Substitutions in a minibinder against a DUF167 protein

The starting design was an 85-residue helical minibinder, set against strands of a DUF167 domain-containing protein from Nitrososphaerota. All structures and outcomes here were computed, not measured.

Target: MLYQVRVEFNKDFVDVNNNEITVGVRSKPIDGEANKEIIKKLSKHFGVSSANVRIRSGHKSKNKIVEII

Starting design: SDDDDEALEEEAQRLMRRFVSLANAAIEAIRRGDRAGRRRLRRLRRRMRRVKRQKDRLARRGIDEARSFQAFVNDMLRRVDRALR

Predicted structure:
Amino acid sequence: MLYQVRVEFNKDFVDVNNNEITVGVRSKPIDGEANKEIIKKLSKHFGVSSANVRIRSGHKSKNKIVEII
Amino acid sequence: SDDDDEALEEEAQRLMRRFVSLANAAIEAIRRGDRAGRRRLRRLRRRMRRVKRQKDRLARRGIDEARSFQAFVNDMLRRVDRALR
Repeated sequence: MLYQVRVEFNKDFVDVNNNEITVGVRSKPIDGEANKEIIKKLSKHFGVSSANVRIRSGHKSKNKIVEII
Repeated sequence: SDDDDEALEEEAQRLMRRFVSLANAAIEAIRRGDRAGRRRLRRLRRRMRRVKRQKDRLARRGIDEARSFQAFVNDMLRRVDRALR
């Protein structure tokens, strides 16, 4: 399932509405730390292994496409 | 201008929401694997190609949001084309 994910910084939440997700992260807005936090939060939210959460697009952007397998 | 770029970025986001919805429908049609699923997949491919053309127009104008999705959009269309061979 593909989701369009918008990242918000300095927050801590996950909000899912159909195929759209807004995720609040505490990590800095640049580098792989925000992406690691996103993968962890989404894997917890969906109850799947982190290996099943894959960023397909937007690795350096607030607007990402994530596949959850 | 900055205001024009913001409007075009919002359009790019709308196009990508549309594309993701079509891609999810395409993934489901591929999973069905039956004749009805293949007919739906052909219709979805046409619509996905139309959205790609609109996104590419924005990418050529320098809209970063439209450029960032190019590899994903091309990959999804390759998956659909492969499934229809």

From binder helix 1, Val20, Asn24 and Ile27 gathered around target Leu2, while Arg17 reached target Gln4 and Glu20. From helix 3, Phe69 and Phe72 lay over target Ser57 and Ile65. Each variant was made from the working design, the best so far, and substitutions always refer to the binder.

Variant 1. p.Ser68His/p.Met76Leu. In helix 3, Ser68 had grazed target Ser57, and Met76 had rested on target Leu2. Predicted verdict: neutral, so the starting design stayed. His68 made only glancing contacts and Leu76 no steady ones, suggesting that the methionine's packing was dispensable.

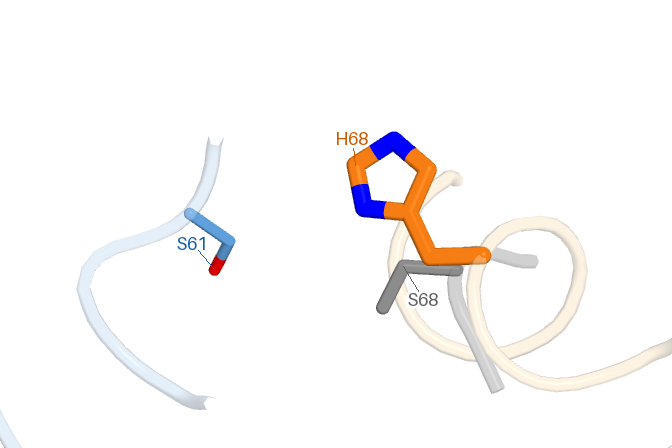
p.Ser68His near target Ser61, with the old side chain gray, the new one orange and the target blue. In every panel, a dashed line is a polar contact in that particular model; the discussion ignores those that don't recur across predictions.

Variant 2. p.Arg17Glu/p.Ser21Ala/p.Ser68Tyr/p.Phe72Ile. Arg17 had formed a salt bridge with target Glu20, both serines had been peripheral, and Phe72 had covered target Leu2, Arg56, Ser57 and Ile65. With these substitutions, affinity was expected to fall. Glu17 put like charge beside target Glu20, and binder Ile72 and Ile27 both missed target Leu2. Either effect may have outweighed Tyr68's new packing against target Ser61.

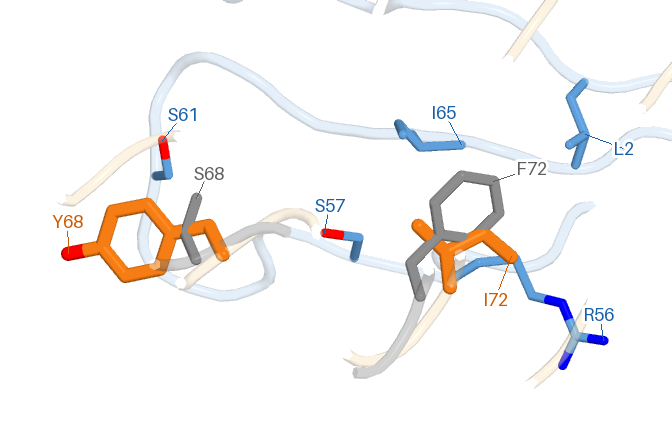
p.Phe72Ile and p.Ser68Tyr with target Leu2, Arg56, Ser57, Ser61 and Ile65.

Variant 3. p.Ser21Thr/p.Arg79Glu. Ser21 had brushed target Asn19, and Arg79, in helix 3, target Glu67. The pair was binding-neutral in the model and was not kept. Thr21 stayed marginal and Glu79 only skimmed target Arg56, probably too lightly for the charge reversal to matter.

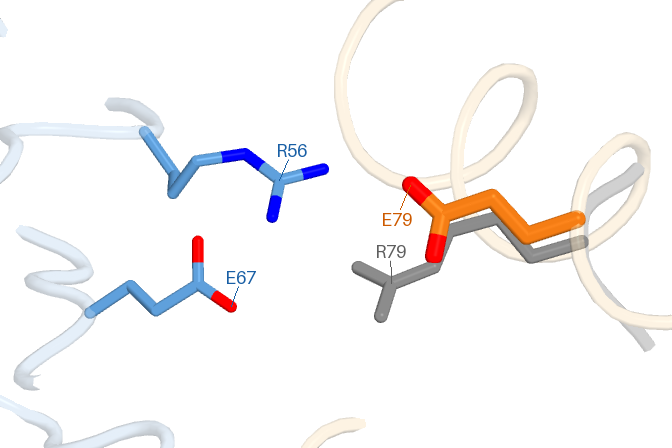
p.Arg79Glu with target Arg56 and Glu67.

Variant 4. p.Val20Ala/p.Glu65Phe/p.Ser68Lys/p.Arg79Lys. Val20 had sat against target Leu2 and Ile65, while the other three had made faint contacts. Predicted affinity, relative to the working design, decreased sharply. No reliable pose emerged. Alanine may have been too small to cover the hydrophobic patch, though its effect was not isolated.

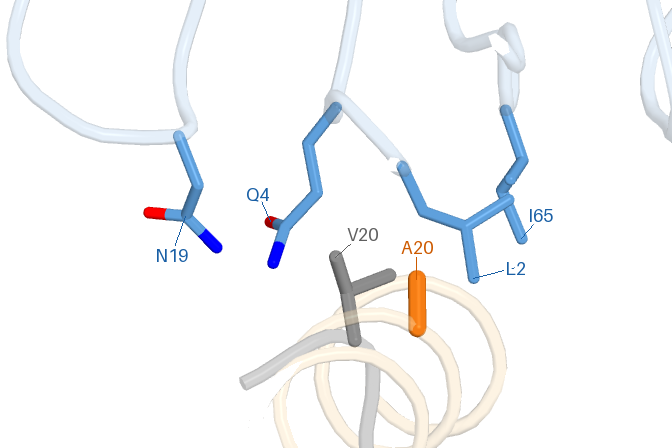
p.Val20Ala with target Leu2, Gln4, Asn19 and Ile65.

Variant 5. p.Glu6Asp/p.Asp64Pro. Neither Glu6 in helix 1 nor Asp64 in a loop had steadily touched the target. The computed verdict was neutral for binding, and the working design stood. Both replacements also stayed clear of the interface.

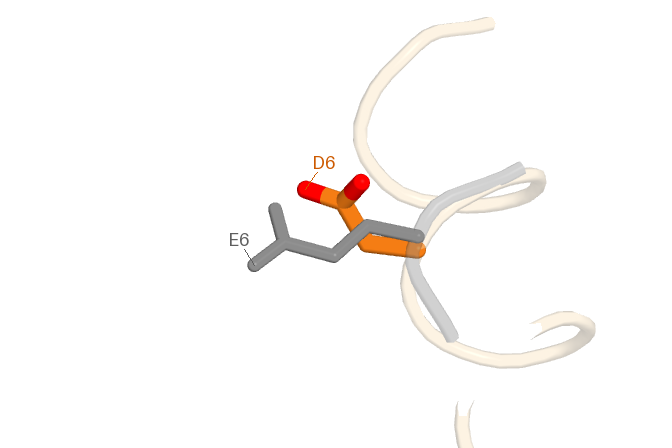
p.Glu6Asp, with the old binder overlaid on the new pose and no target residue nearby.

Variant 6. p.Gln13Leu/p.Met16Gln. In helix 1, Gln13 had just reached target Asn63, and Met16 target Gln4 and Ile65. So edited, the binder was predicted to bind more strongly, and it became the working design. Leu13 settled against target Asn63. Gln16 packed against target Gln4 and Ile65 and hydrogen-bonded to the former, while binder Val20 picked up target Tyr3. Closer packing and a pairing of amides plausibly helped, but neither substitution was tested alone.

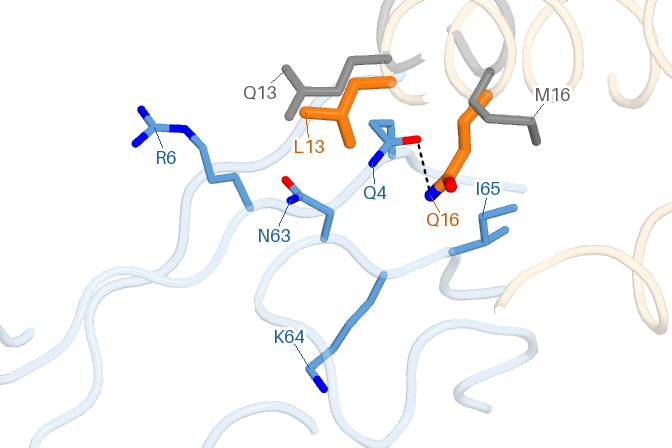
p.Met16Gln and p.Gln13Leu with target Gln4, Asn63, Ile65 and their neighbours.

Variant 7. p.Asn24Leu/p.Glu65Arg. Asn24 had hydrogen-bonded to the backbone of target Leu2, and loop residue Glu65 to target Ser61. Predicted verdict: a large loss. The binder could not be placed with confidence. Leucine's side chain cannot hydrogen-bond to a strand backbone, a possible cause, although the loop change may have contributed.

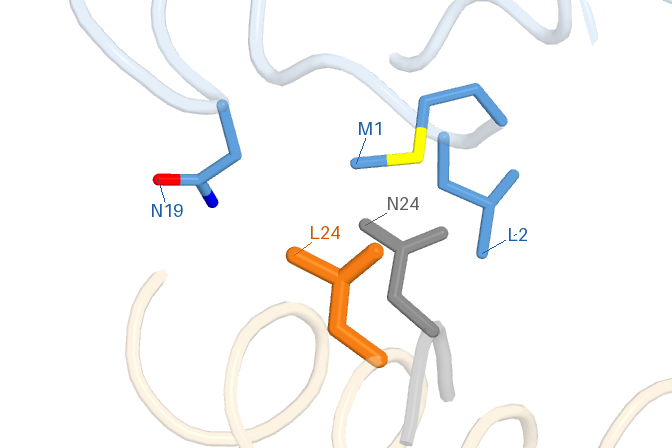
p.Asn24Leu with target Met1, Leu2 and Asn19.

Variant 8. p.Ser21Gln/p.Ile27Gln/p.Arg40Glu/p.Ser68Asp. Ser21 had grazed target Asn19, Ile27 had leaned on target Leu2, and Arg40 in helix 2 had lacked a partner. Ser68 had shared a backbone hydrogen bond with target Ser57. With this set, affinity was expected to rise, and all four were carried forward. Asp68 hydrogen-bonded to target Ser57 and His59 and to the backbone of target Gly58 and His59. The other three made little or no contact, and binder Val20 left target Tyr3. A carboxylate suits a loop's exposed amide groups, making Asp68 the likeliest contributor, though not an isolated one.

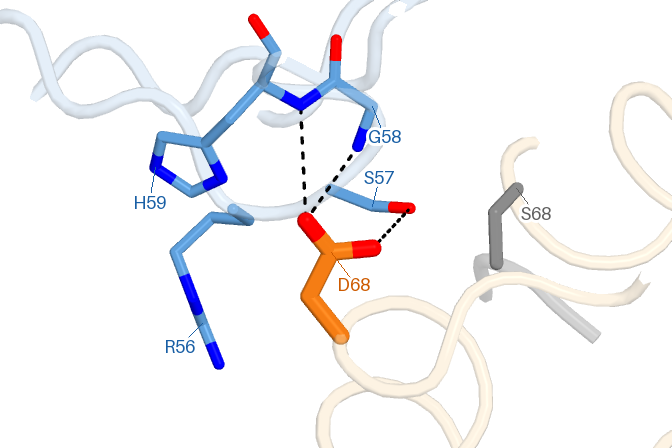
p.Ser68Asp with target Arg56, Ser57, Gly58 and His59, the old binder overlaid on the new pose.

Variant 9. p.Val20Leu/p.Asn24His/p.Gln27Ile/p.Asp68Tyr. Val20, Asn24 and, faintly, Gln27 had met target Leu2, while Asp68 had held the target loop. The combination was a large loss for predicted binding. Leu20 added target Gln4, His24 kept the backbone bond, and Ile27 stayed marginal. Tyr68 gave up the bonds to target Gly58 and His59, the most visible candidate for the drop.

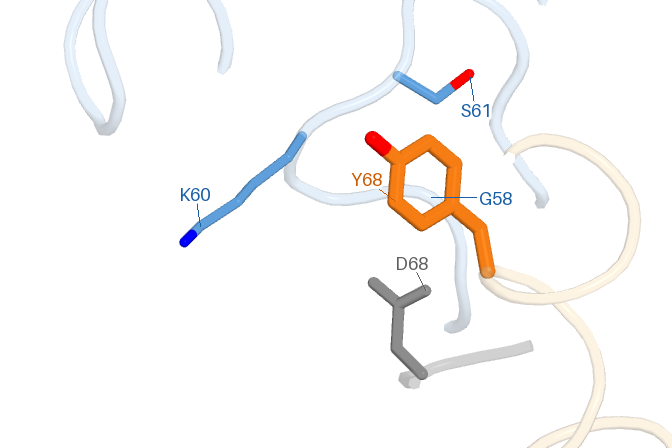
p.Asp68Tyr with target Gly58, Lys60 and Ser61, the old binder overlaid on the new pose.

Variant 10. p.Ala7Glu/p.Asn74Asp. Both positions, in helices 1 and 3, had lain outside the interface. Modelled affinity was maintained, and the working design was unchanged. Neither acid found a partner. Binder Asp68 lost its hydrogen bond to target Ser57, apparently at little cost.

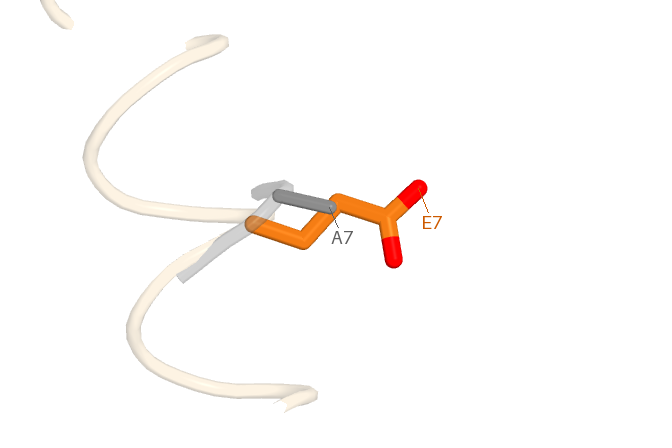
p.Ala7Glu, with no target residue close enough to draw.

Variant 11. p.Arg50Ser/p.Arg79Leu. Arg50 in helix 2 had made no lasting contact, and Arg79 had sat near the like charge of target Arg56. The change was computed to be neutral for binding and was set aside. Neither replacement engaged the target, so any repulsion relieved was probably minor.

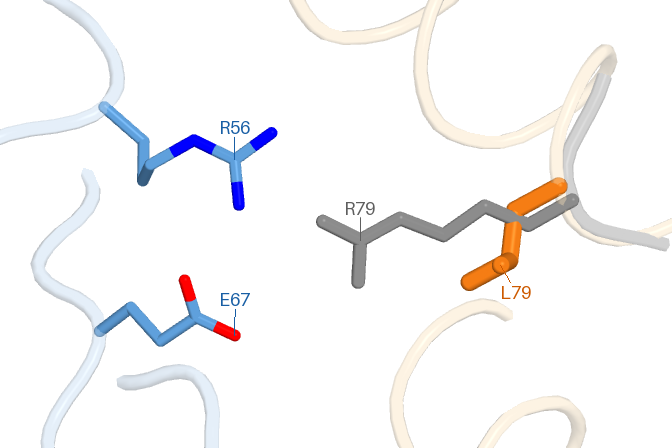
p.Arg79Leu with target Arg56 and Glu67.

Variant 12. p.Asn24Val/p.Phe72Ile. Asn24 had bonded to the target Leu2 backbone, and Phe72 had spanned target Leu2, Arg56 and Ile65. This binder was predicted to bind far less strongly. Val24 met target Met1 and Asn19 without that bond, Ile72 kept only target Arg56, and binder Asp68 lost part of its hold. Losing a polar anchor together with aromatic coverage probably outweighed the contacts gained elsewhere.

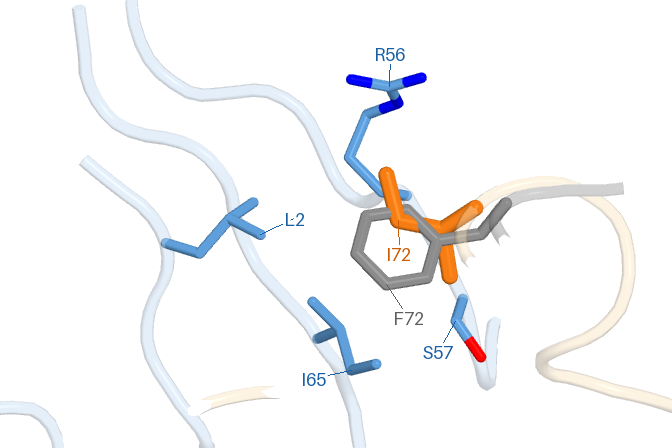
p.Phe72Ile with target Leu2, Arg56, Ser57 and Ile65.

Variant 13. p.Leu13Asn/p.Gln16Met/p.Val20Ile/p.Arg79Ala. Leu13 had rested on target Asn63, Gln16 had bonded to target Gln4, Val20 had bridged target Leu2 and Ile65, and Arg79 had neighboured target Arg56. Predicted verdict: loss. Asn13 left target Asn63, Met16 lacked the hydrogen bond, and binder Asp68 shed some of its own. Ile20 additionally reached target Gln4, seemingly without compensating.

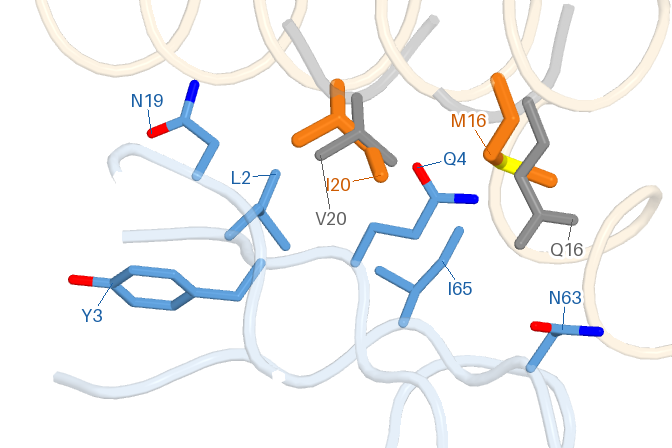
p.Val20Ile and p.Gln16Met with target Leu2, Gln4, Asn63, Ile65 and their neighbours.

Variant 14. p.Val20Tyr/p.Phe69Ser. Val20 and Phe69 had both pressed on target Ile65, from different helices. With this pair, affinity was expected to fall steeply. Ser69 only brushed target Ser57. Tyr20 spread onto target Gln4, which binder Gln16 and Arg17 lost. The likely reading was crowding at one position and a gap at the other.

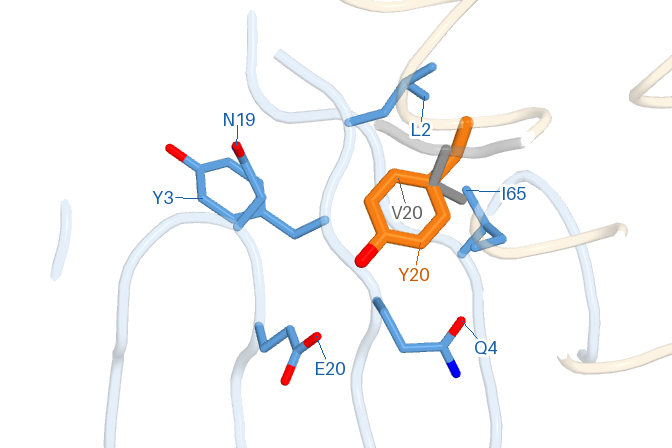
p.Val20Tyr with target Leu2, Gln4, Ile65 and their neighbours.

Variant 15. p.Asn24Val/p.Phe69Tyr. Asn24 had held the target Leu2 backbone, and Phe69 had covered target Ser57 and Ile65. The pair was a loss for modelled binding. Tyr69 kept target Ile65 and gained a backbone hydrogen bond with target Ser57. Val24 packed against target Met1 and Leu2, which apparently could not replace asparagine's polar fit.

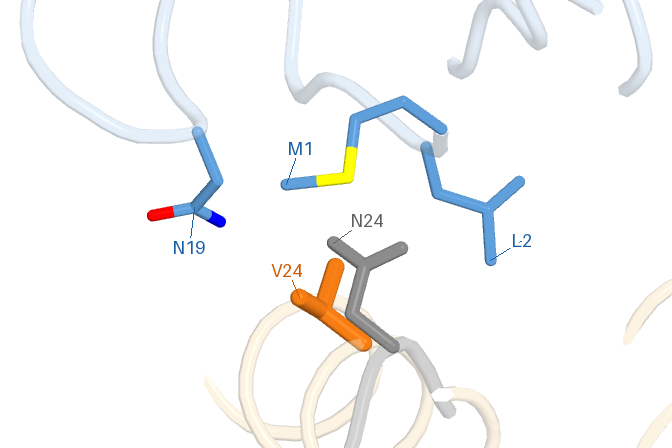
p.Asn24Val with target Met1, Leu2 and Asn19.

Variant 16. p.Arg17Tyr/p.Ala23Phe/p.Asp68Gln/p.Met76Glu. Arg17 had lain against target Gln4, Ala23 and Met76 had skimmed target Leu2, and Asp68 had gripped the target loop. Computed affinity decreased. Tyr17 gained hydrogen bonds with target Gln4 and Asn19, Phe23 packed against target Leu2, and Glu76 took over binder Asp75's salt bridge to target Arg56. Gln68 lost the loop bonds, which may have cost more than those additions repaid.

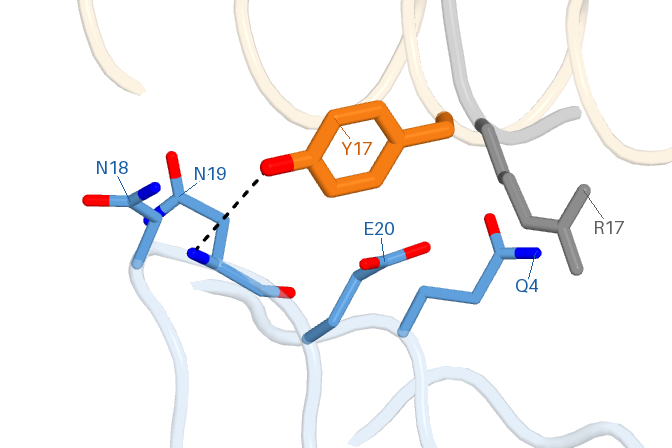
p.Arg17Tyr with target Gln4, Asn18, Asn19 and Glu20.

Variant 17. p.Val20Thr/p.Gln27Lys. Val20 had spanned target Leu2 and Ile65, and Gln27 had grazed target Leu2 and Glu67. The predicted verdict was destabilizing for binding. Lys27 formed a salt bridge with target Glu67, but Thr20 lost target Ile65. Threonine resembles valine in shape, so its hydroxyl probably suited this nonpolar site poorly.

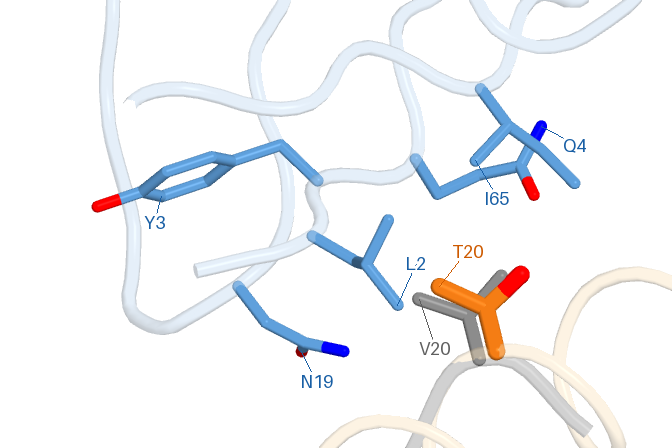
p.Val20Thr with target Leu2, Tyr3, Gln4, Asn19 and Ile65.

Variant 18. p.Asn24Trp/p.Asp68Ile. Both old side chains had hydrogen-bonded to the target backbone, at Leu2 and at Gly58 and His59 respectively. The edited binder was predicted to bind much less strongly. Trp24 rested only on target Met1, Ile68 made glancing contacts, and binder Gln16 lost its packing. Hydrophobic bulk seemed no substitute for these polar anchors.

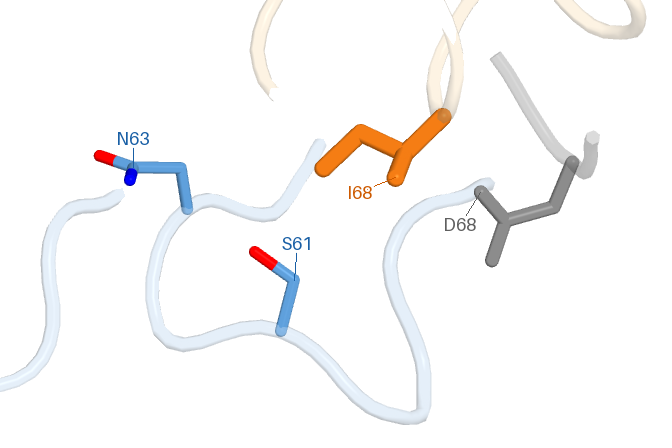
p.Asp68Ile with target Ser61 and Asn63, the old binder overlaid on the new pose.

The best design was variant 8, carrying p.Gln13Leu/p.Met16Gln/p.Ser21Gln/p.Ile27Gln/p.Arg40Glu/p.Ser68Asp relative to the start. Its predicted binding was far better than the starting design's, and its interface was modelled with confidence.

Final design: SDDDDEALEEEALRLQRRFVQLANAAQEAIRRGDRAGRRELRRLRRRMRRVKRQKDRLARRGIDEARDFQAFVNDMLRRVDRALR

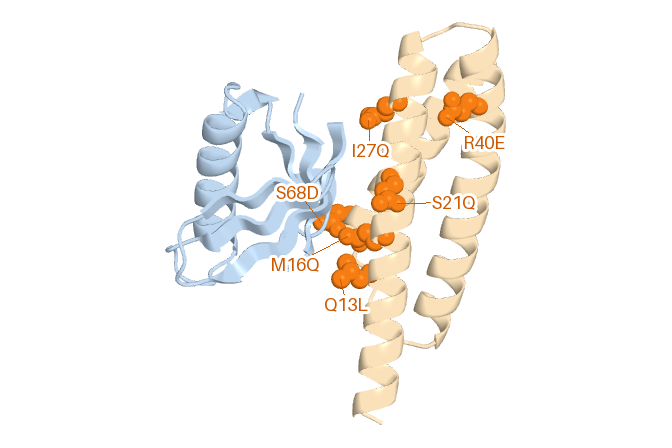
The final complex, with the target pale blue, the binder pale orange and side chains that differ from the start as orange spheres.

The predictions favored a hydrophobic centre over target Leu2 and Ile65, built from compact binder Val20 and aromatic Phe69 and Phe72. Around it they favored polar side chains that bond to the target backbone: Asn24 at target Leu2, and Asp68 at target Gly58 and His59. Binder Leu13 and Gln16, as a pair, extended the interface to target Asn63 and Gln4.

They disfavored every variant that made position 20 smaller, larger or more polar, replaced Asn24 or Asp68, or removed either aromatic ring, although each such change came with others. An acid facing target Glu20 also looked best avoided. Binder positions 76 and 79 tolerated some change, and extra peripheral contacts did not rescue predicted binding once a central one was lost.